Engineer: The target is a YkuD domain-containing protein from Chroococcaceae, possibly a single domain of it: MPSIEFYLQLPLNPRLSLIYGYLLIKRRPQDAGIKMLATSGTVGHQCAGSWTRKRRGPLPPSGAIGAHKYTVSTQRLWLPHVKGVEGSFYAIAPFSVQLGSVTRGDFGIHFDANVPGSAGCIVIPQQAHWDLFCQLMQEFRDAGIQQIPLAVYYST

The starting design is a 94-residue minibinder: MKRLSRKEVKKELRRFLNRKLAELTNRNDGAGREFRDLLKKYGLDFSDVDKDDPDDLLRFFLRVIMAAAFSGFYGNPEVAKVFKKYNELRRRAR

Predicted complex (target, then binder):
């Protein structure tokens, strides 16, 4: 069973530059996996607790979404006209999550083609990593795997 | 093809999405049943949408596309027609 994990260090105080972490993609649980540089959220909004900030903060961590479990669809969506995506997109479920009084959603994984960072999607800034991500997702889909578990971990 | 203002695109999308999503929801055939089952599986309900708000319609439609992606329903020709027209209208935006 394939899996995807996203790791990002969120310091107590925001930094003036974008913080990068990584995606770890495993074909099988025992594999070492493939690491790809990735990030989520915008400059100034990558700090402890910032995932409640609509359209600014990183994707909420797995521990913050209650009983929900994230999954990523292996179906490549073509969204060339969606601002911030402008290309291929892999949807993340659930489509919305409640974070106290704030609702956030409509997350996915896509290439970081324009302004570095995202409104909450996980973005991959390096073309070679993005090409490999798309190749892996197609490989999984060709093997009959329609969705992959995603775990999101933040540290200080 | 003449480009449309952001307001004109939203107006056309509101009209189009309201009509097509209602048609799909209310069809008395297999495609309609499959569409309603898709919505139910992902907790989507067209009656919850503010049909006068084009942004609410677009957000709902994006979630329909995402649900189709997760279920393999994306190959449904009726959903594909709606997505094709959506892309056409968005390309006309300035």
């Amino acid at each position: 069973m394939p899996s995807i994990e996203f790791y990002l260090q969120l310091p107590l105080n925001p930094r003036l530059s974008l913080i990068y972490g990584y995606l770890l993609i495993k074909r099988r649980p025992q594999d070492a996996g493939i690491k790809m540089l990735a990030t989520s959220g915008t400059v100034g909004h990558q700090c402890a607790g910032s995932w409640t900030r609509k359209r600014r903060g990183p994707l909420p961590p797995s521990g913050a979404i209650g009983a929900h479990k994230y999954t990523v669809s292996t179906q490549r969506l073509w969204l060339p006209h969606v601002k911030g995506v402008e290309g291929s997109f892999y949807a993340i479920a659930p489509f919305s999550v409640q974070l106290g009084s704030v609702t956030r959603g409509d997350f996915g994984i896509h290439f970081d083609a324009n302004v570095p960072g995202s409104a909450g999607c996980i973005v991959i800034p390096q073309q070679a990593h993005w090409d490999l991500f798309c190749q892996l997702m197609q490989e999984f889909r060709d093997a009959g795997i329609q969705q992959i578990p995603l775990a999101v971990y933040y540290s200080t | 093809m003449k480009r449309l203002s952001r307001k004109e695109v939203k107006k056309e999308l509101r009209r189009f999405l309201n009509r097509k999503l209602a048609e799909l929801t209310n069809r008395n055939d297999g495609a309609g049943r499959e569409f309603r089952d898709l919505l139910k599986k992902y907790g989507l309900d067209f009656s919850d949408v503010d049909k006068d708000d084009p942004d609410d319609l677009l957000r709902f439609f994006l979630r329909v596309i995402m649900a189709a992606a997760f279920s393999g329903f994306y190959g449904n020709p009726e959903v594909a027609k709606v997505f094709k027209k959506y892309n056409e209208l968005r390309r006309r935006a300035r």

Where do they meet?

Analyst: On a patch of target strands and loops. From the binder's third helix, M66 lies against target F89, A91 and F95, and F70 spreads over T71, V72, S73, A91, I92, A93, F95 and Q147. Binder R63 forms a salt bridge with target D106, while the fourth helix reaches target L79 and H81. Every structure here is a computed model, and each substitution's effect is inferred from the predicted interface, not measured.

Engineer: With the starting design as the incumbent, what do L39→A, N87→H and R90→K do together?

Analyst: The mutant comes out level in the prediction, so the incumbent stays. Binder N87 only grazes target H81, and H87 settles against it, but K90 gives up the contact R90 makes with that same residue. The gain and loss may cancel. Position 39 has no lasting contact either way.

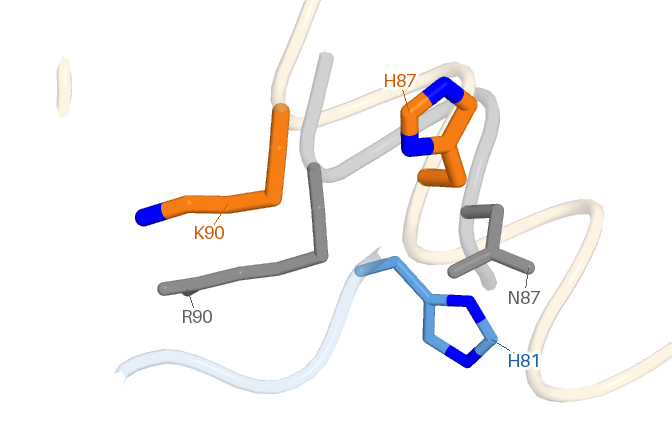
N87→H and R90→K near target H81, with the old binder laid onto the new pose; in close-ups, old side chains are gray, new ones orange and target residues blue. Dashes in these pictures mark polar contacts in a single prediction; the discussion ignores those that don't recur across predictions.

Engineer: What about R63→M, F70→L and R90→Q?

Analyst: That comes out behind in the prediction, with no reliable placement on the target. Methionine cannot keep R63's salt bridge to target D106, leucine offers less surface than F70's ring, and R90's contact with target H81 is also at stake. Any of these could be responsible.

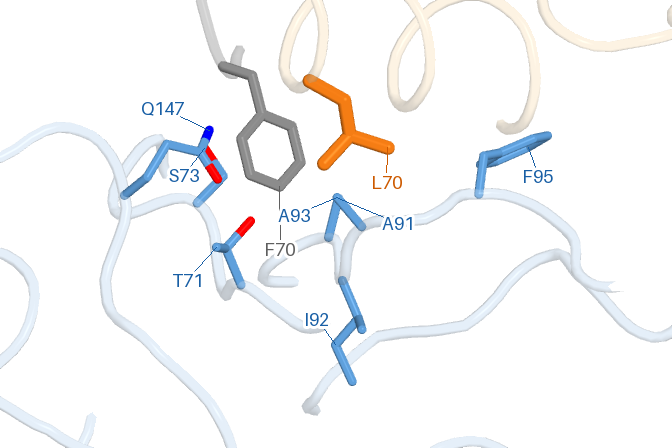
F70→L with target T71, S73, A91, I92, A93, F95 and Q147.

Engineer: And M66→Q with F83→W?

Analyst: This pair also falls behind, and the model cannot settle on a binding position. Glutamine brings a polar amide to the hydrophobic patch of target F89, A91 and F95, while tryptophan adds bulk where binder F83 meets target L79. Either might fit poorly.

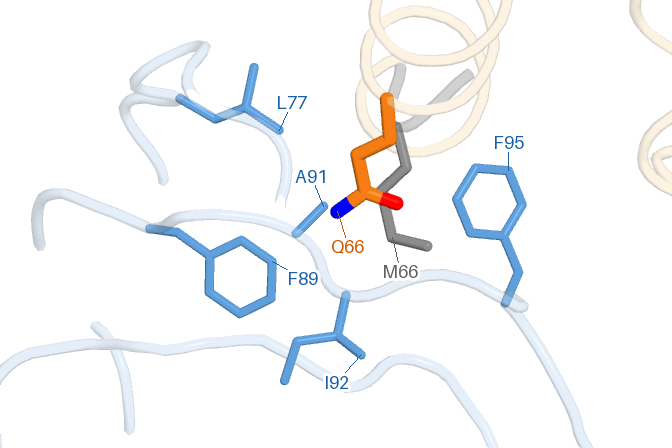
M66→Q with target L77, F89, A91, I92 and F95.

Engineer: How does L62→M with N87→Y fare?

Analyst: It comes out ahead in the prediction and becomes the incumbent. Binder L62 hardly reaches target L79, but the longer, flexible methionine rests against it. Y87 replaces a glancing touch on target H81 with a hydrogen bond to the backbone of target W78. Both plausibly help, though their shares cannot be separated.

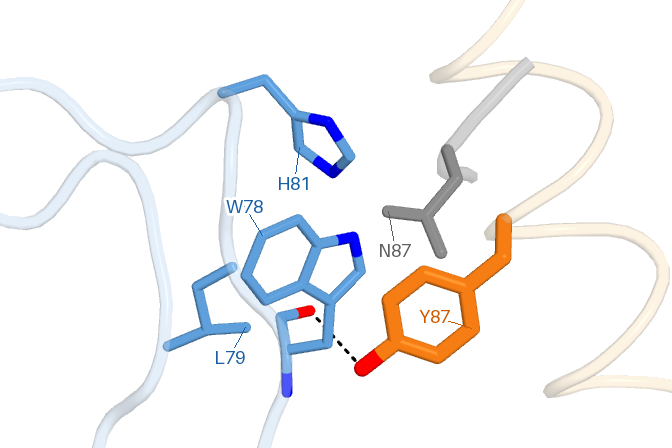
N87→Y with target W78, L79 and H81.

Engineer: What does A80→E do on that background?

Analyst: The prediction puts it behind. Neither residue at position 80, in the binder's fourth helix, holds a contact with the target, yet Y87's hydrogen bond to target W78 disappears. Glutamate may shift that helix, but the local contacts don't explain the result.

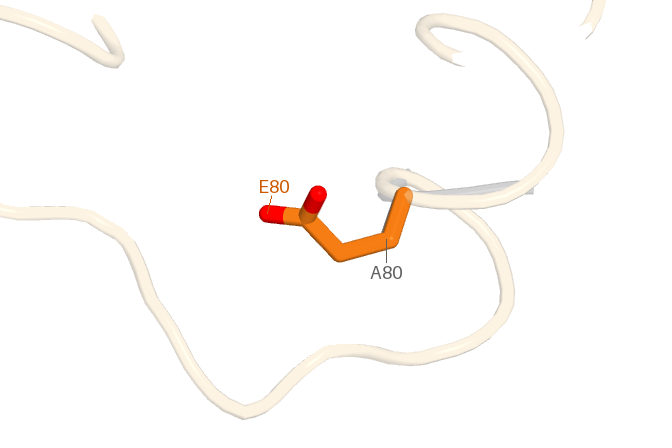
A80→E, with no target residue close enough to be drawn.

Engineer: And F70→M alone?

Analyst: Far ahead in the prediction, making it the new incumbent. M70 keeps the phenylalanine's contacts with target S73, A91, I92, A93, F95 and Q147, while letting go of T71 and V72. Its backbone now hydrogen-bonds to target Q147, and binder Y42 gains a hydrogen bond to Q147 too. A flexible hydrophobic chain probably lets the helix seat better than a rigid ring does. Here the credit belongs to a single substitution.

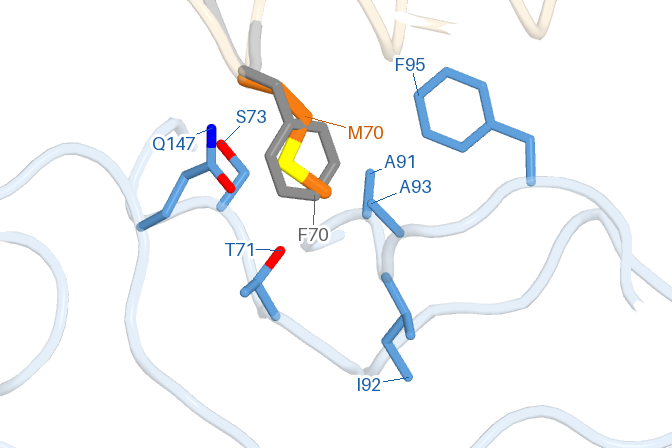
F70→M with target T71, S73, A91, I92, A93, F95 and Q147.

Engineer: What happens with A67→K, R90→P and R91→E?

Analyst: The mutant lands far behind, without a trustworthy docked structure. Binder A67 sits against target F95, where a long, charged lysine may not fit. Proline tends to disrupt helices and replaces the arginine touching target H81. Binder R91 has no stable contact to lose, so the first two are likelier suspects.

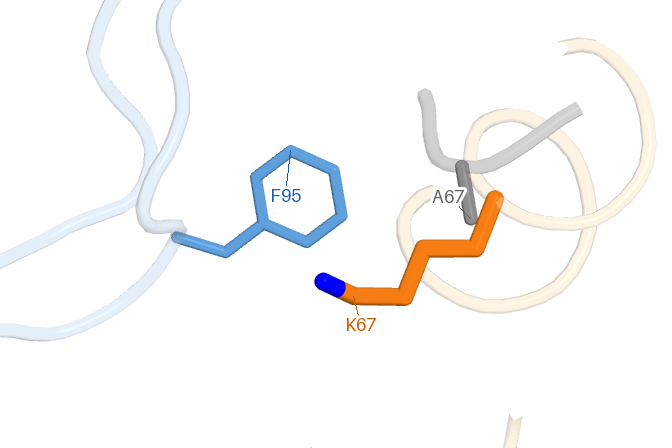
A67→K beside target F95, with the mutant laid onto the earlier design's pose.

Engineer: How about A31→K with M66→K?

Analyst: Those come out far behind in the prediction, and the binder's placement becomes uncertain. Binder A31 makes no regular contact with the target, whereas M66 covers target F89, A91 and F95. Lysine resembles methionine in length, but burying its charge among those residues would be costly.

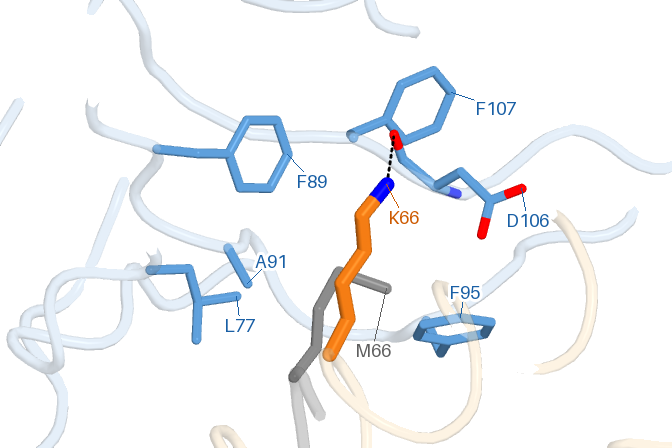
M66→K with target L77, F89, A91, F95, D106 and F107.

Engineer: Suppose M66→K comes with F73→L instead?

Analyst: Again the mutant is far behind, with no dependable complex. Binder F73, in a loop, has no persistent target contact in the incumbent. The lysine common to both mutants is the simplest explanation, although it never appears alone. Nearby target D106 does not seem to compensate for its charge.

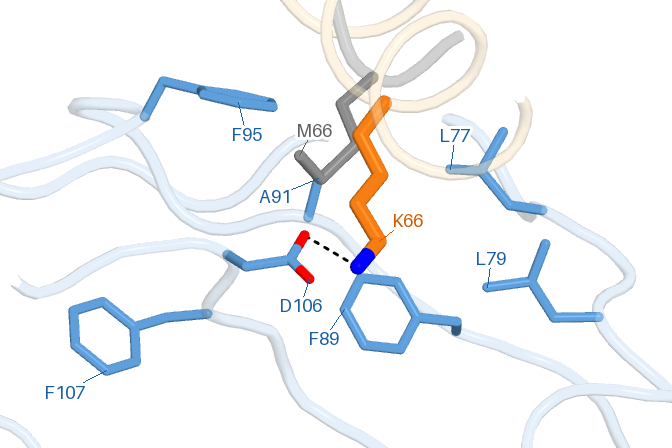
M66→K with target L77, L79, F89, A91, F95, D106 and F107.

Engineer: And Y42→L with M66→I?

Analyst: Far behind is where the prediction leaves that pair, and the docking is unresolved. Leucine lacks the ring that binder Y42 lays against target F95, and it has no hydroxyl to offer target Q147. Isoleucine keeps position 66 hydrophobic, but it is shorter and branches near the backbone. Shape may matter there, though the change at 42 could also account for the loss.

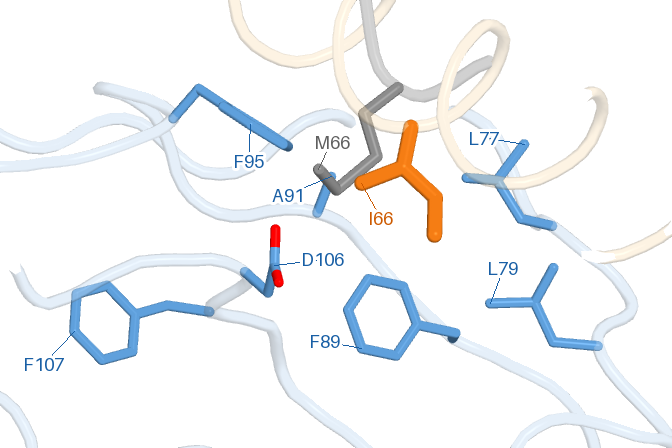
M66→I with target L77, L79, F89, A91, F95, D106 and F107.

Engineer: What does R90→V do by itself?

Analyst: It comes out behind in the prediction. Valine keeps arginine's contact with target H81 and adds P80, and binder L58 now reaches H81. However, binder Y42 loses its hydrogen bond to target Q147. Closer packing at this edge may tilt the binder unfavorably, so added contacts need not mean a better design.

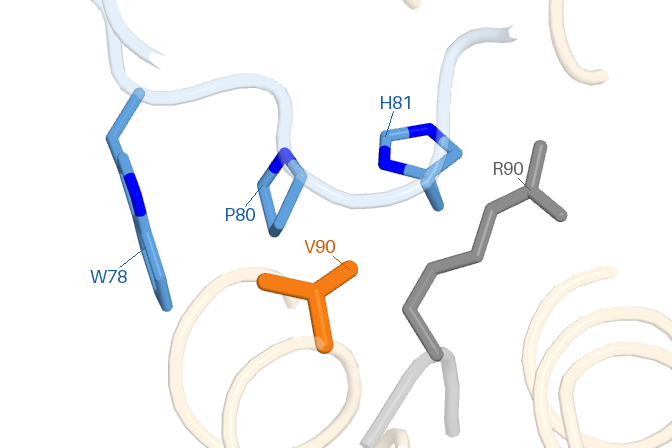
R90→V with target W78, P80 and H81.

Engineer: And R90→L with R91→E?

Analyst: That mutant trails the incumbent too. Leucine meets target P80 and H81 as valine does, the bond between binder Y42 and target Q147 again goes, and position 91 stays out of contact. Together with the roughly neutral mutant carrying lysine, this suggests that position 90 suits a long, positively charged side chain.

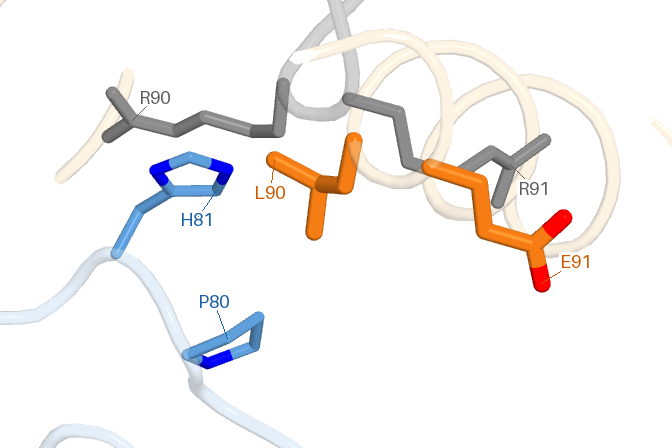
R90→L and R91→E near target P80 and H81.

Engineer: What about A69→Q?

Analyst: The prediction places it far behind and finds no convincing way to dock it. Binder A69 tucks against target Q75 and L77 while its backbone hydrogen-bonds to target S73. That close approach probably leaves no room for glutamine. With nothing else changed, the loss belongs to this substitution.

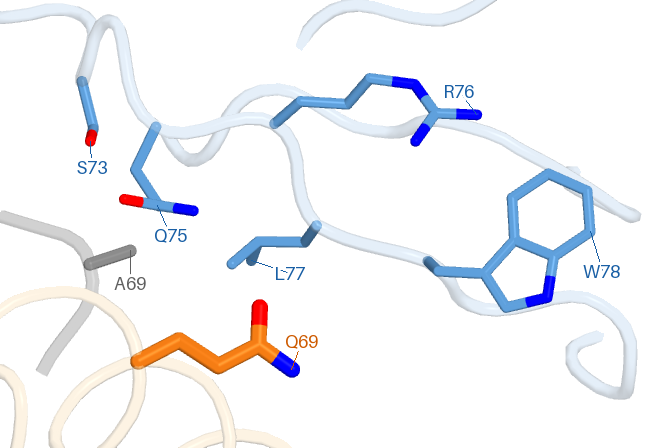
A69→Q with target S73, Q75, R76, L77 and W78.

Engineer: How do N26→E, Y74→V and Y87→H fare?

Analyst: They come out ahead in the prediction, and this mutant takes over as incumbent. H87 preserves the hydrogen bond to target W78's backbone and also nestles against that residue. Binder Y74 lies on target Q75 beforehand, whereas V74 merely brushes target Q146. Binder F73 now meets target Q75 and L77, perhaps using the room freed, and binder F83 gains contact with target L79. Position 26 stays off the interface.

Some contacts go: binder M62 leaves target L79, binder M70 leaves target A91, and binder Y42 loses its bond to target Q147. That bond therefore seems dispensable, and its loss may not fully explain the results at position 90. No one substitution can claim this gain.

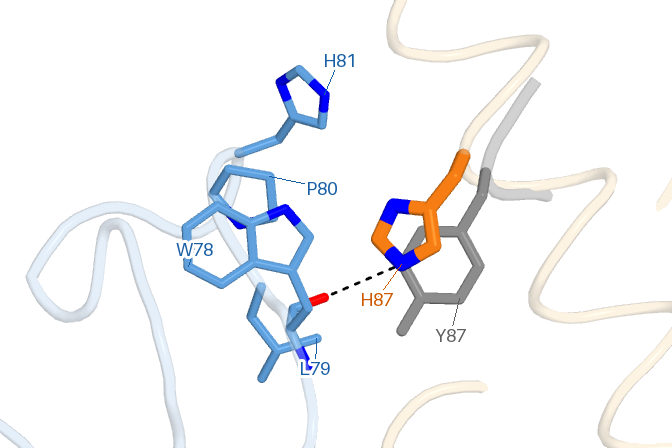
Y87→H with target W78, L79, P80 and H81.

Engineer: And S71→F with F73→L?

Analyst: These come out far behind in the prediction, with no well-defined binding arrangement. Binder S71 only skims target Q146, and a bulky ring could crowd that spot. Leucine replaces the F73 ring that now covers target Q75 and L77. Either change could unsettle this part of the binder.

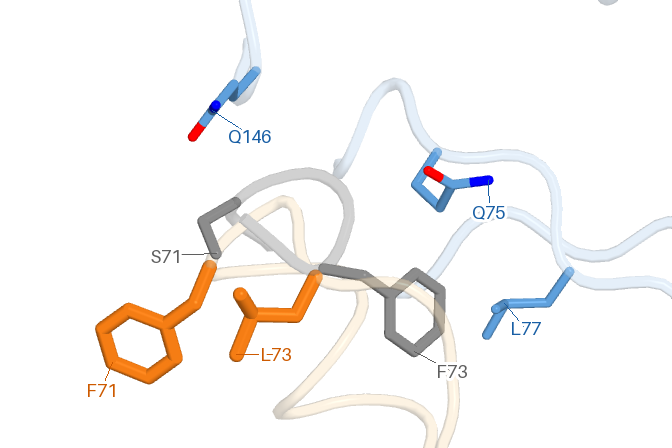
F73→L and S71→F with target Q75, L77 and Q146.

Engineer: Which design is best overall?

Analyst: The incumbent carrying N26→E, L62→M, F70→M, Y74→V and N87→H. It comes out far ahead of the start, with a confidently predicted interface that also includes a hydrogen bond from binder G72's backbone to target R141. Whether it really binds is unknown.

Its sequence is: MKRLSRKEVKKELRRFLNRKLAELTERNDGAGREFRDLLKKYGLDFSDVDKDDPDDLLRFFMRVIMAAAMSGFVGNPEVAKVFKKYHELRRRAR

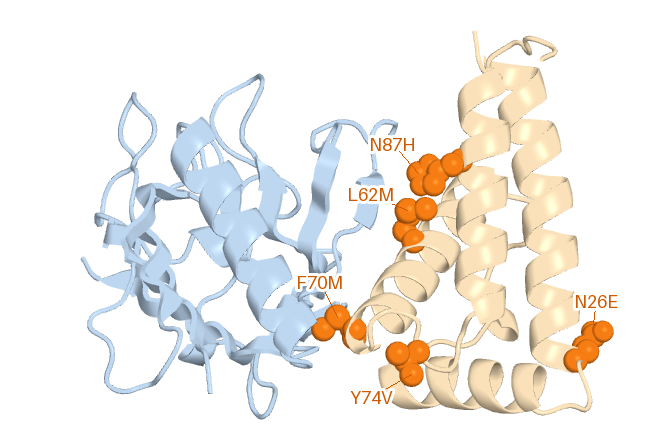
The whole final complex, with the target pale blue, the binder pale orange and side chains that differ from the start as orange spheres.

Engineer: So what does this target want from a binder?

Analyst: The predictions favor a helix with flexible hydrophobic side chains at its center: M66 over target F89, A91 and F95, and M70 across target S73, A93, F95 and Q147. Beside them, they favor small residues, clearly at binder 69 and more tentatively at 67 and 71. Binder R63 supplies the positive charge for target D106, and binder Y42 an aromatic ring for target F95, though neither is changed alone.

Along target Q75, L77 and L79, the best design places hydrophobic I65, F73 and F83. Binder 87 appears to suit histidine or tyrosine, which can hydrogen-bond to target W78's backbone, and binder 90 favors arginine beside target H81.

The predictions argue against glutamine at 69, valine at 90 and glutamate at 80, even though that last position is off the interface. From combined substitutions, they also caution against polar, charged or branched replacements at 66, and leucine or proline at 90.